# Reading the interface between a nanobody and an archaeal adenylyltransferase

The target is a protein adenylyltransferase from Archaea, possibly a single domain of it. The binder is a 112-residue nanobody.

Target sequence: MIAAKIILLYEIPWWGAVLKAIEILRDHEQEIKRRFAVRRIGLFGSFVRGEETKESDIDILVEFEDPTFRNFMNLAFYLEDIFSRRVDLLTPEGISHRIRPYVEKEVVWAD

Starting nanobody: EVQLVESGGGLVQAGGSLRLSCVASGIDISKSFMAWYRQPPGNERDWVATILQNVARYADSVKGRFTVSRDNAKNTLYLQMNSLEPEDTATYYCWDYENDIWGQGTLVTVSS

Co-folded model of the target and the binder:
Amino acid sequence: MIAAKIILLYEIPWWGAVLKAIEILRDHEQEIKRRFAVRRIGLFGSFVRGEETKESDIDILVEFEDPTFRNFMNLAFYLEDIFSRRVDLLTPEGISHRIRPYVEKEVVWAD
Amino acid sequence: EVQLVESGGGLVQAGGSLRLSCVASGIDISKSFMAWYRQPPGNERDWVATILQNVARYADSVKGRFTVSRDNAKNTLYLQMNSLEPEDTATYYCWDYENDIWGQGTLVTVSS
């Protein structure tokens, strides 16, 4: 059972990284929501599509209950700490109207 | 208790189409990491496709011919198979990553 599950993931190894990143977000979701007034948070972009290099930034989409510059910047620093990587933090309003539907279609939400 | 039940398999001529269904109970599939695998006769299970929320990925052998989708209201995962080839003959299984649960499988036979 456990060994079979691990073998199946090796056939699609980049999904392991995405699943691990989602698990990290889920493990910290309660604190993220409480400290930064976050409604929803998720992964998107080339990282989710398997087109990223291992040094690429993690693209994160966030919806705030209380969208302030302080909450945005503090969340960005927090996320870079828990992932030990650079994070590209975006809100739906910060994405151009032309590409927003495509981003929202591919986002993997933590909640 | 978590259960997955596949259906929709059968005999089809090469070039034909089938849609497989995987009905889930005991879990909400809308956010699950789920996959389709297939086991050709006398061979090991091979990965076919995965889906996590709205993001799907496919094995190279089925890209452009197969599409995975989900109906959250029916708690059902689908595999639309087009342009079927004899090499697609296999028992098809759906799999839920979180619970490590498989369905019983549905047999697809593609005749030449």
């Amino acid at each position: 059972m456990i060994a079979a599950k691990i073998i199946l993931l090796y056939e699609i190894p980049w999904w392991g990284a995405v699943l691990k990143a989602i698990e990290i977000l889920r493990d910290h979701e309660q604190e993220i929501k409480r400290r930064f007034a976050v409604r929803r948070i998720g992964l998107f972009g080339s990282f989710v599509r398997g087109e990223e290099t291992k040094e690429s930034d993690i693209d994160i989409l966030v919806e705030f209950e209380d969208p302030t510059f302080r909450n945005f910047m503090n969340l960005a620093f927090y996320l870079e700490d828990i992932f030990s990587r650079r994070v590209d933090l975006l809100t739906p309003e910060g994405i151009s109207h032309r590409i927003r539907p495509y981003v929202e279609k591919e986002v993997v939400w933590a909640d | 208790e978590v259960q997955l039940v596949e259906s929709g398999g059968g005999l089809v001529q090469a070039g034909g189409s089938l849609r497989l269904s995987c009905v889930a109970s005991g879990i909400d599939i809308s956010k699950s990491f789920m996959a389709w695998y297939r086991q050709p006769p006398g061979n090991e299970r091979d990965w076919v496709a995965t889906i996590l929320q709205n993001v799907a990925r496919y094995a190279d052998s089925v890209k452009g011919r197969f599409t995975v989708s989900r109906d959250n209201a029916k708690n059902t995962l689908y595999l639309q198979m087009n342009s079927l080839e004899p090499e697609d003959t296999a028992t098809y299984y759906c799999w839920d990553y979180e619970n490590d649960i498989w369905g019983q499988g549905t047999l697809v036979t593609v005749s030449s």

The site combines a helical surface around target Trp15 and Leu19 with a stretch near the C-terminus that includes Val108 and Trp109. Residues are numbered sequentially along each chain, not by an antibody scheme. All structures and binding effects here are computed, and none has been tested experimentally.

Each mutant is built on, and compared with, the template: the best design so far.

## 1. Asn54→Ser

This mutant scores level with the template, which is retained. In the binder's CDR2, Asn54 only grazes target Glu104 and Lys105, whereas the shorter serine hydrogen-bonds to the backbone of target Lys105 and Val107. New hydrogen bonds need not bring a predicted gain, perhaps because they replace bonds to water.

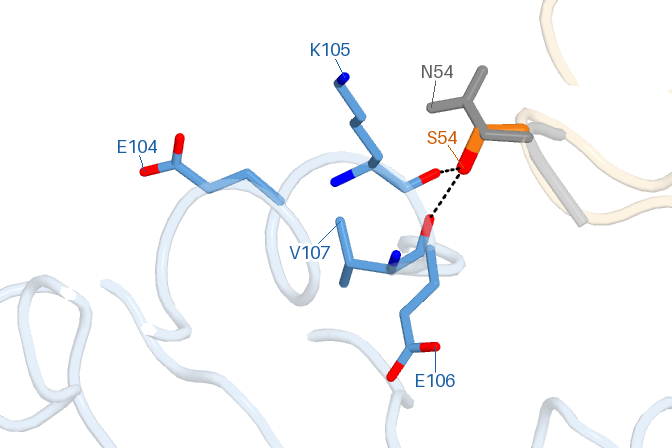
Asn54→Ser beside target Glu104 to Val107, with the old side chain gray, the new one orange and target residues blue. Dashes in these pictures mark polar contacts in a single prediction; the text goes by what most predictions agree on, which may be fewer bonds.

## 2. Phe33→Trp + Tyr97→Phe

The pair is computed to be unfavorable. Phe33 in CDR1 rests on target Trp15 and Leu19, while Tyr97 in CDR3 lies against target Lys5, Leu9 and Leu19. One swap enlarges a ring and the other removes a hydroxyl. The mutant cannot be placed reliably, so neither can be singled out.

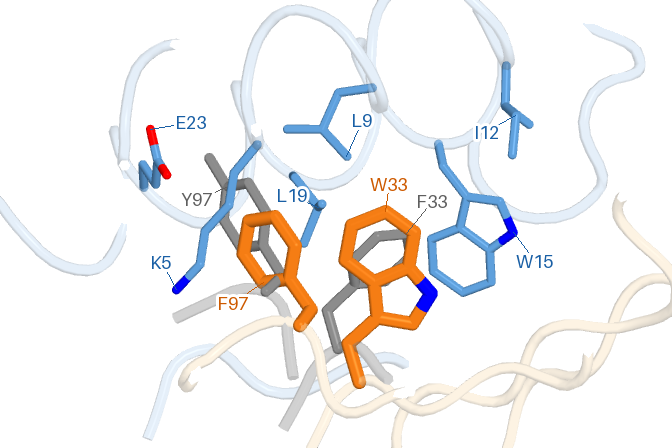
Phe33→Trp and Tyr97→Phe near target Lys5, Leu9, Trp15 and Leu19.

## 3. Lys31→Arg + Ala56→Pro + Glu98→Phe

The score is essentially unchanged, so the template stays. Arg31 keeps lysine's salt bridge to target Asp111 and adds a backbone hydrogen bond to target Arg26. Binder position 56 makes no lasting contact either way. Glu98 only brushed target Lys5, whereas Phe98 settles against target Glu23 and Arg26. The contacts do not explain why these additions yield no net gain.

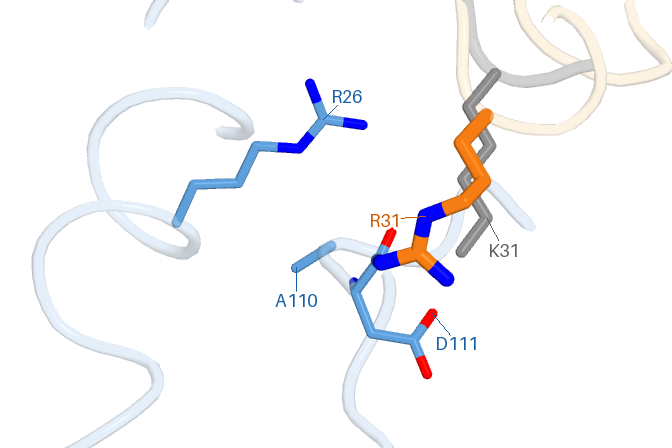
Lys31→Arg with target Arg26, Ala110 and Asp111.

## 4. Lys31→Tyr + Asp100→Val

This mutant scores below the template. Tyrosine lacks the charge that pairs Lys31 with target Asp111, and valine removes an acidic CDR3 side chain that skims target Met1, Ile2 and Lys5. Lost electrostatic attraction is a plausible cause, but there is no dependable model to confirm it.

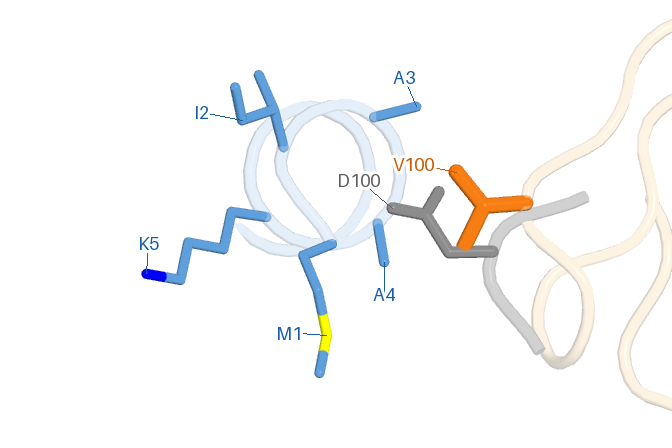
Asp100→Val beside target Met1 to Lys5.

## 5. Arg57→Leu

On its own, this swap is computed to be unfavorable. Arg57 in CDR2 lies along target Trp14 and Trp15 and hydrogen-bonds to the backbone of target Arg49. Leucine's side chain cannot form such a bond, which may matter in this template. The mutant's position on the target is uncertain.

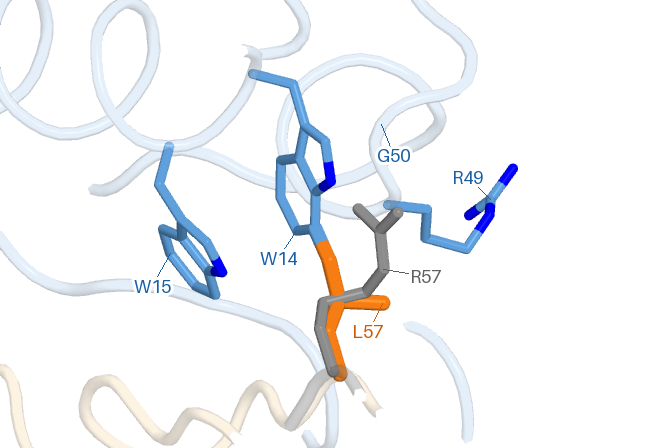
Arg57→Leu near target Trp14, Trp15, Arg49 and Gly50.

## 6. Phe33→Leu + Gln53→Val + Val55→Trp

Together these score below the template. Leu33 removes the ring that meets target Trp15 and Leu19. Val53 shortens a residue that touches target Val108 and Trp109 and hydrogen-bonds to the latter's backbone. Trp55 adds bulk where valine nestles among target Trp15, Val48 and Glu106. No convincing complex emerges, and any of the three could be responsible.

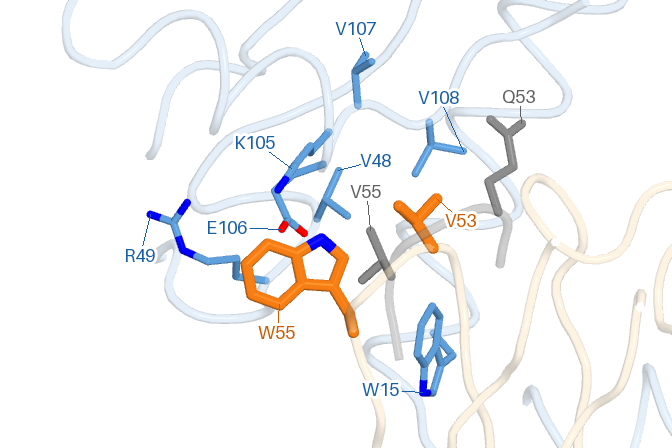
Gln53→Val and Val55→Trp near target Trp15, Val48 and Lys105 to Val108.

## 7. Phe33→Asn + Thr50→Gly + Tyr97→Thr

The computed effect is unfavorable. These swaps remove two aromatic rings that cover target Leu19, along with the CDR2 threonine side chain that touches target Trp15. Stripping away so much nonpolar surface probably hurts, although the model is too uncertain to show how.

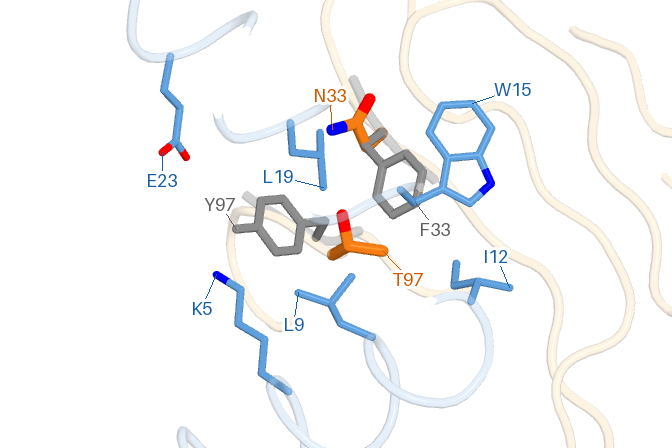
Phe33→Asn and Tyr97→Thr, laid onto the template's pose near target Lys5, Leu9, Trp15 and Leu19.

## 8. Phe33→Glu + Asn54→Ser + Arg57→Leu

This mutant scores far above the template and replaces it, with all three swaps carried forward. Glu33 keeps the contact with target Leu19, gives up target Trp15 and forms a salt bridge with target Arg26. Ser54 hydrogen-bonds to the backbone of target Lys105, and Leu57 lies on target Trp14 and Trp15.

The nanobody also shifts. Its Ala35 now meets target Trp15, its Tyr37 trades target Leu8 for a hydrogen bond to the Glu11 backbone, and its Trp47 moves from target Ile12 to Pro13. The salt bridge from binder Lys31 to target Asp111 disappears.

Ser54 alone was neutral and Leu57 alone unfavorable, so Glu33 may be what enables the new arrangement. It is never tested alone in the starting design, however, so the credit belongs to the combination.

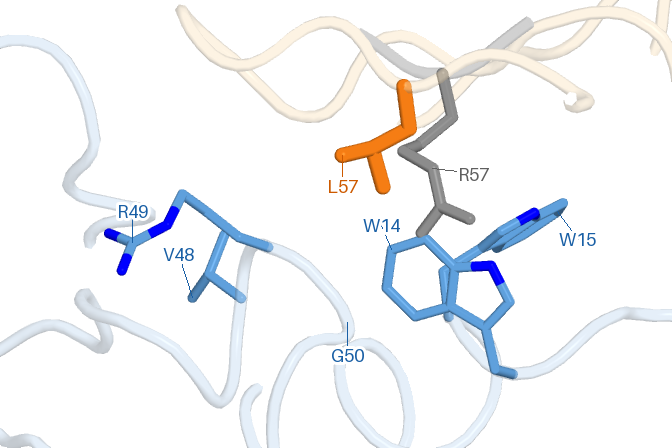
Arg57→Leu with target Trp14, Trp15 and Val48 to Gly50.

## 9. Thr50→Phe + Glu98→Gly

The pair is computed to be strongly unfavorable. Thr50 sits directly against target Trp15, where a phenyl ring may not fit. Glu98 hardly contacts the target, but glycine could loosen CDR3. Without a reliable pose, both explanations remain guesses.

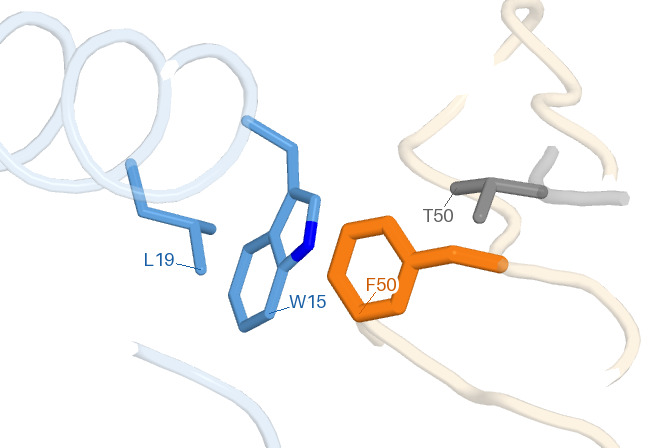
Thr50→Phe beside target Trp15 and Leu19.

## 10. Gln53→Asp + Leu57→Phe + Asn99→Trp

This combination scores below the template. The nanobody moves, and Phe57 meets target Ile99, Tyr102 and Val103 instead of Trp14 and Trp15. Asp53 loses glutamine's hold on target Val108 and Trp109 and lands near target Asp59 and Asp88, where like charges should repel. Binder position 99 still makes no stable contact, and the salt bridge to target Arg26 is lost.

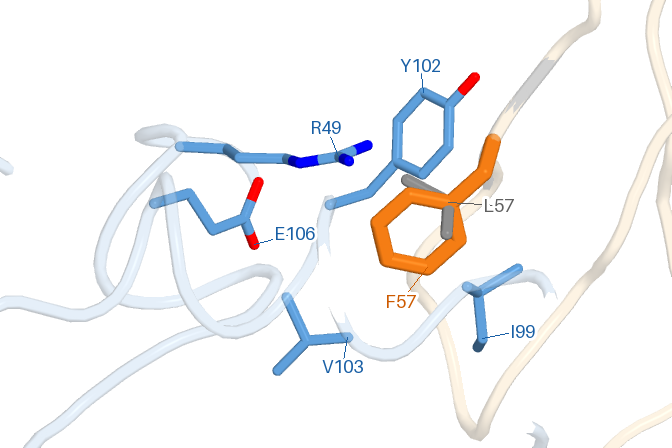
Leu57→Phe, with the template laid onto the mutant's pose near target Ile99, Tyr102 and Val103.

## 11. Glu33→Trp

This single swap scores far below the template. Glu33 touches target Leu19 and pairs with target Arg26, while tryptophan is uncharged and much larger. Crowding or the lost charge could be the cause, but the mutant has no well-defined placement to distinguish them.

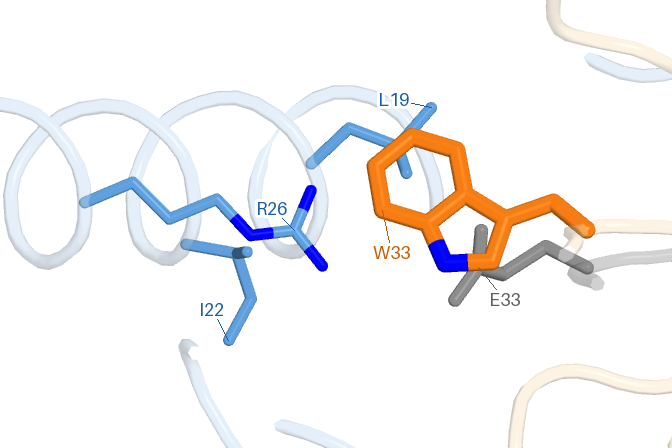
Glu33→Trp near target Leu19, Ile22 and Arg26.

## 12. Leu57→Ile

Even this conservative swap is computed to be unfavorable. Ile57 still touches target Trp14 and Trp15, but the nanobody shifts. Binder Glu33 exchanges its salt bridge for a hydrogen bond to target Trp15, binder Ala35 leaves that ring, and binder Tyr37 loses the target Glu11 backbone. Isoleucine branches closer to the main chain than leucine, which may change how the binder sits on the two tryptophans.

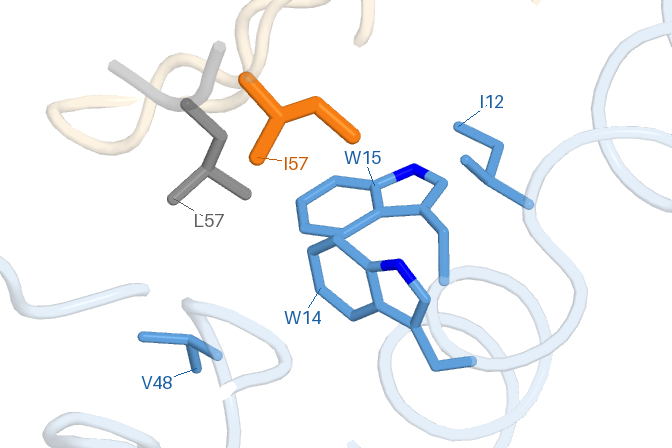
Leu57→Ile with target Ile12, Trp14, Trp15 and Val48.

## 13. Lys31→Arg + Met34→Ile

The mutant scores above the template, and both swaps are carried forward. Neither CDR1 position makes a lasting target contact before or after, so any benefit is presumably indirect, perhaps through loop shape. Elsewhere, binder Thr50 gains a hydrogen bond to target Trp15. Binder Glu33 loses its salt bridge to target Arg26, so that pairing is evidently not essential to a good prediction.

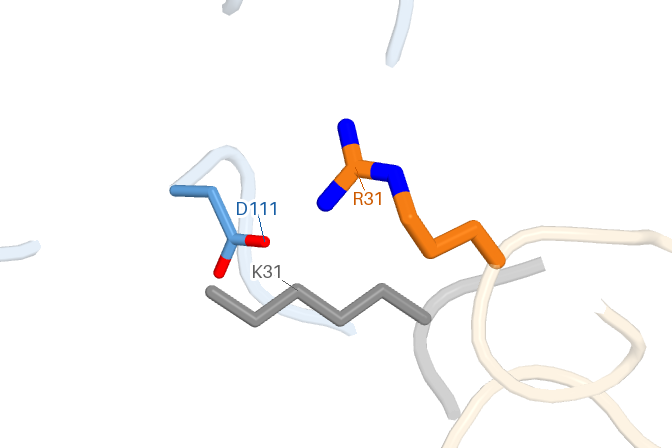
Lys31→Arg shown with target Asp111.

## 14. Glu98→Trp

The swap is computed to be favorable, and this mutant becomes the template. Glu98 has no persistent partner, whereas Trp98 lies against target Leu19 and Glu23. Binder Trp95 also gains contact with target Tyr10. The broad indole ring probably covers exposed helix surface while removing a negative charge near target Glu23. Phe98 reached this helix in mutant 3 without a net gain, but in another template and alongside other swaps.

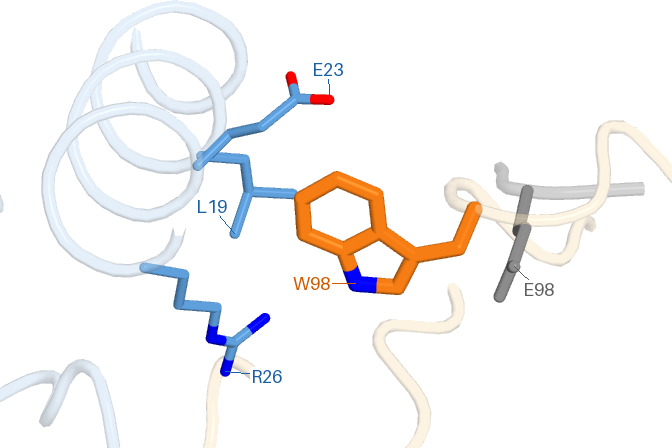
Glu98→Trp beside target Leu19, Glu23 and Arg26.

## 15. Thr50→Asn + Leu57→Pro

These swaps score far below the template. Both original residues touch target Trp15, and the mutant docks differently. Asn50 hydrogen-bonds to target Ser96 and touches target Arg98 and Ile99, while Pro57 meets target Ile99 and Tyr102. These new contacts apparently cannot replace the hold on Trp15.

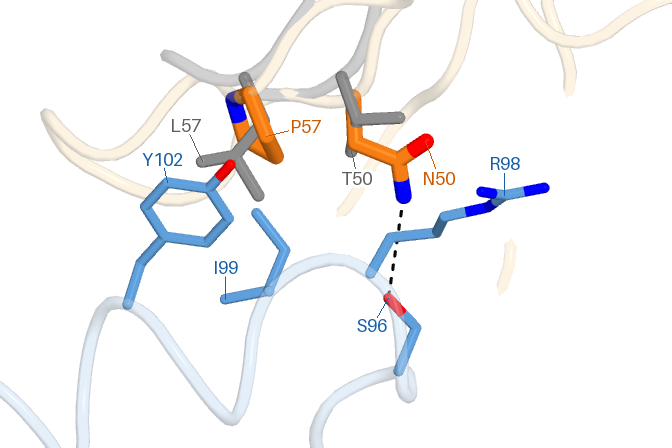
Thr50→Asn and Leu57→Pro, with the template laid onto the mutant's pose near target Ser96, Arg98, Ile99 and Tyr102.

## 16. Glu33→Phe + Thr50→Val + Leu52→Ile

The computed result is strongly unfavorable. Phe33 restores the starting ring where glutamate touches target Leu19. Val50 lacks the hydroxyl that lets threonine hydrogen-bond to target Trp15, and Ile52 reshapes a side chain spanning target Leu19 and Val108. No trustworthy pose results, and the effects cannot be separated.

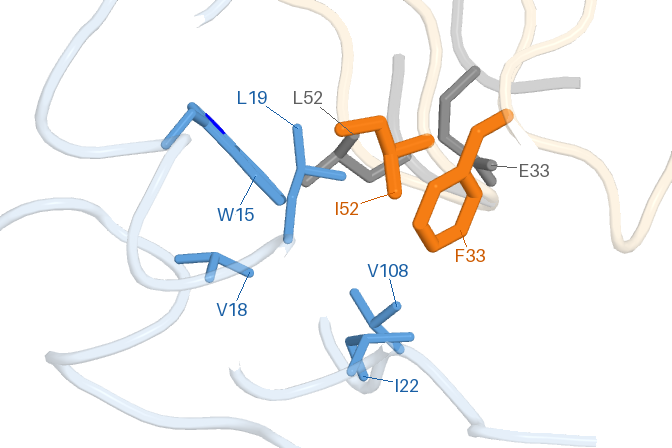
Glu33→Phe and Leu52→Ile near target Trp15, Leu19, Ile22 and Val108.

## 17. Leu52→Tyr + Asp100→Trp

This pair falls far below the template in score. The nanobody adopts a different pose, with Tyr52 on target Ile99 and Val103 instead of Leu19 and Val108. Asp100 grazed target Tyr10, but Trp100 finds no stable partner. Tyrosine may be too large for leucine's niche, although neither swap is tested alone.

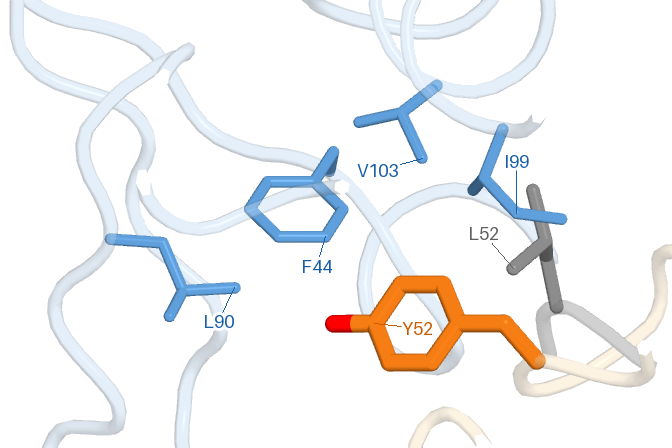
Leu52→Tyr, with the template laid onto the mutant's pose near target Phe44, Leu90, Ile99 and Val103.

## 18. Ser54→Pro + Leu57→Phe

The combination is computed to be strongly unfavorable, and its placement is unresolved. Ser54 only skims target Lys105 and Val107, but proline could distort CDR2. Phe57 puts a rigid ring where leucine fits against target Trp14 and Trp15. It also appeared in the unfavorable mutant 10, which is suggestive but does not isolate it.

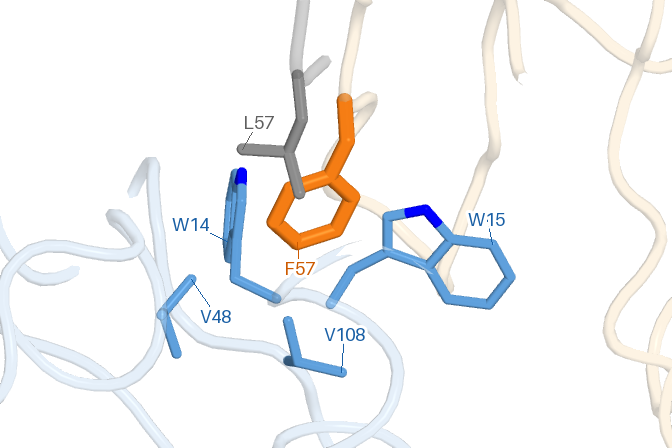
Leu57→Phe near target Trp14, Trp15, Val48 and Val108.

## What this target wants

The best design is mutant 14, carrying Lys31→Arg + Phe33→Glu + Met34→Ile + Asn54→Ser + Arg57→Leu + Glu98→Trp. It scores far above the start, and its predicted interface is moderately confident.

Final nanobody: EVQLVESGGGLVQAGGSLRLSCVASGIDISRSEIAWYRQPPGNERDWVATILQSVALYADSVKGRFTVSRDNAKNTLYLQMNSLEPEDTATYYCWDYWNDIWGQGTLVTVSS

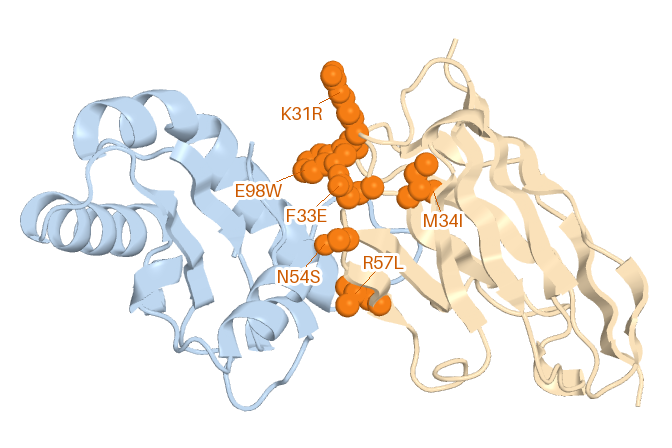
The final complex, with the target pale blue, the binder pale orange and side chains that differ from the start as orange spheres.

The predictions favor a binder that surrounds target Trp15 and covers target Leu19. Binder Ala35, Trp47, Thr50, Leu57, Trp95 and Tyr97 enclose the tryptophan, while Glu33, Leu52, Tyr97 and Trp98 cover the leucine. On one flank, binder Gln53 holds target Val108 and Trp109, and binder Val55 meets target Val48 and Glu106. On the other, binder Tyr37, Trp95 and Trp102 contact target Tyr10.

In the final arrangement, single swaps favor glutamate over tryptophan at binder position 33, leucine over isoleucine at 57, and tryptophan over glutamate at 98. Leucine at 57 depends on its context, since it is unfavorable when added alone to the starting design. Combined swaps suggest, less firmly, keeping a small hydroxyl side chain at 50, leucine at 52, glutamine at 53 and valine at 55.

The predictions argue against bulky rings at binder positions 50, 52, 55 and 57, proline at 54 or 57, and aspartate at 53, although each appears only alongside other swaps. They also disfavor poses that move CDR2 toward target Ile99. Added bulk is computed to pay off at binder position 98, where it turns an idle side chain into a contact with the target helix.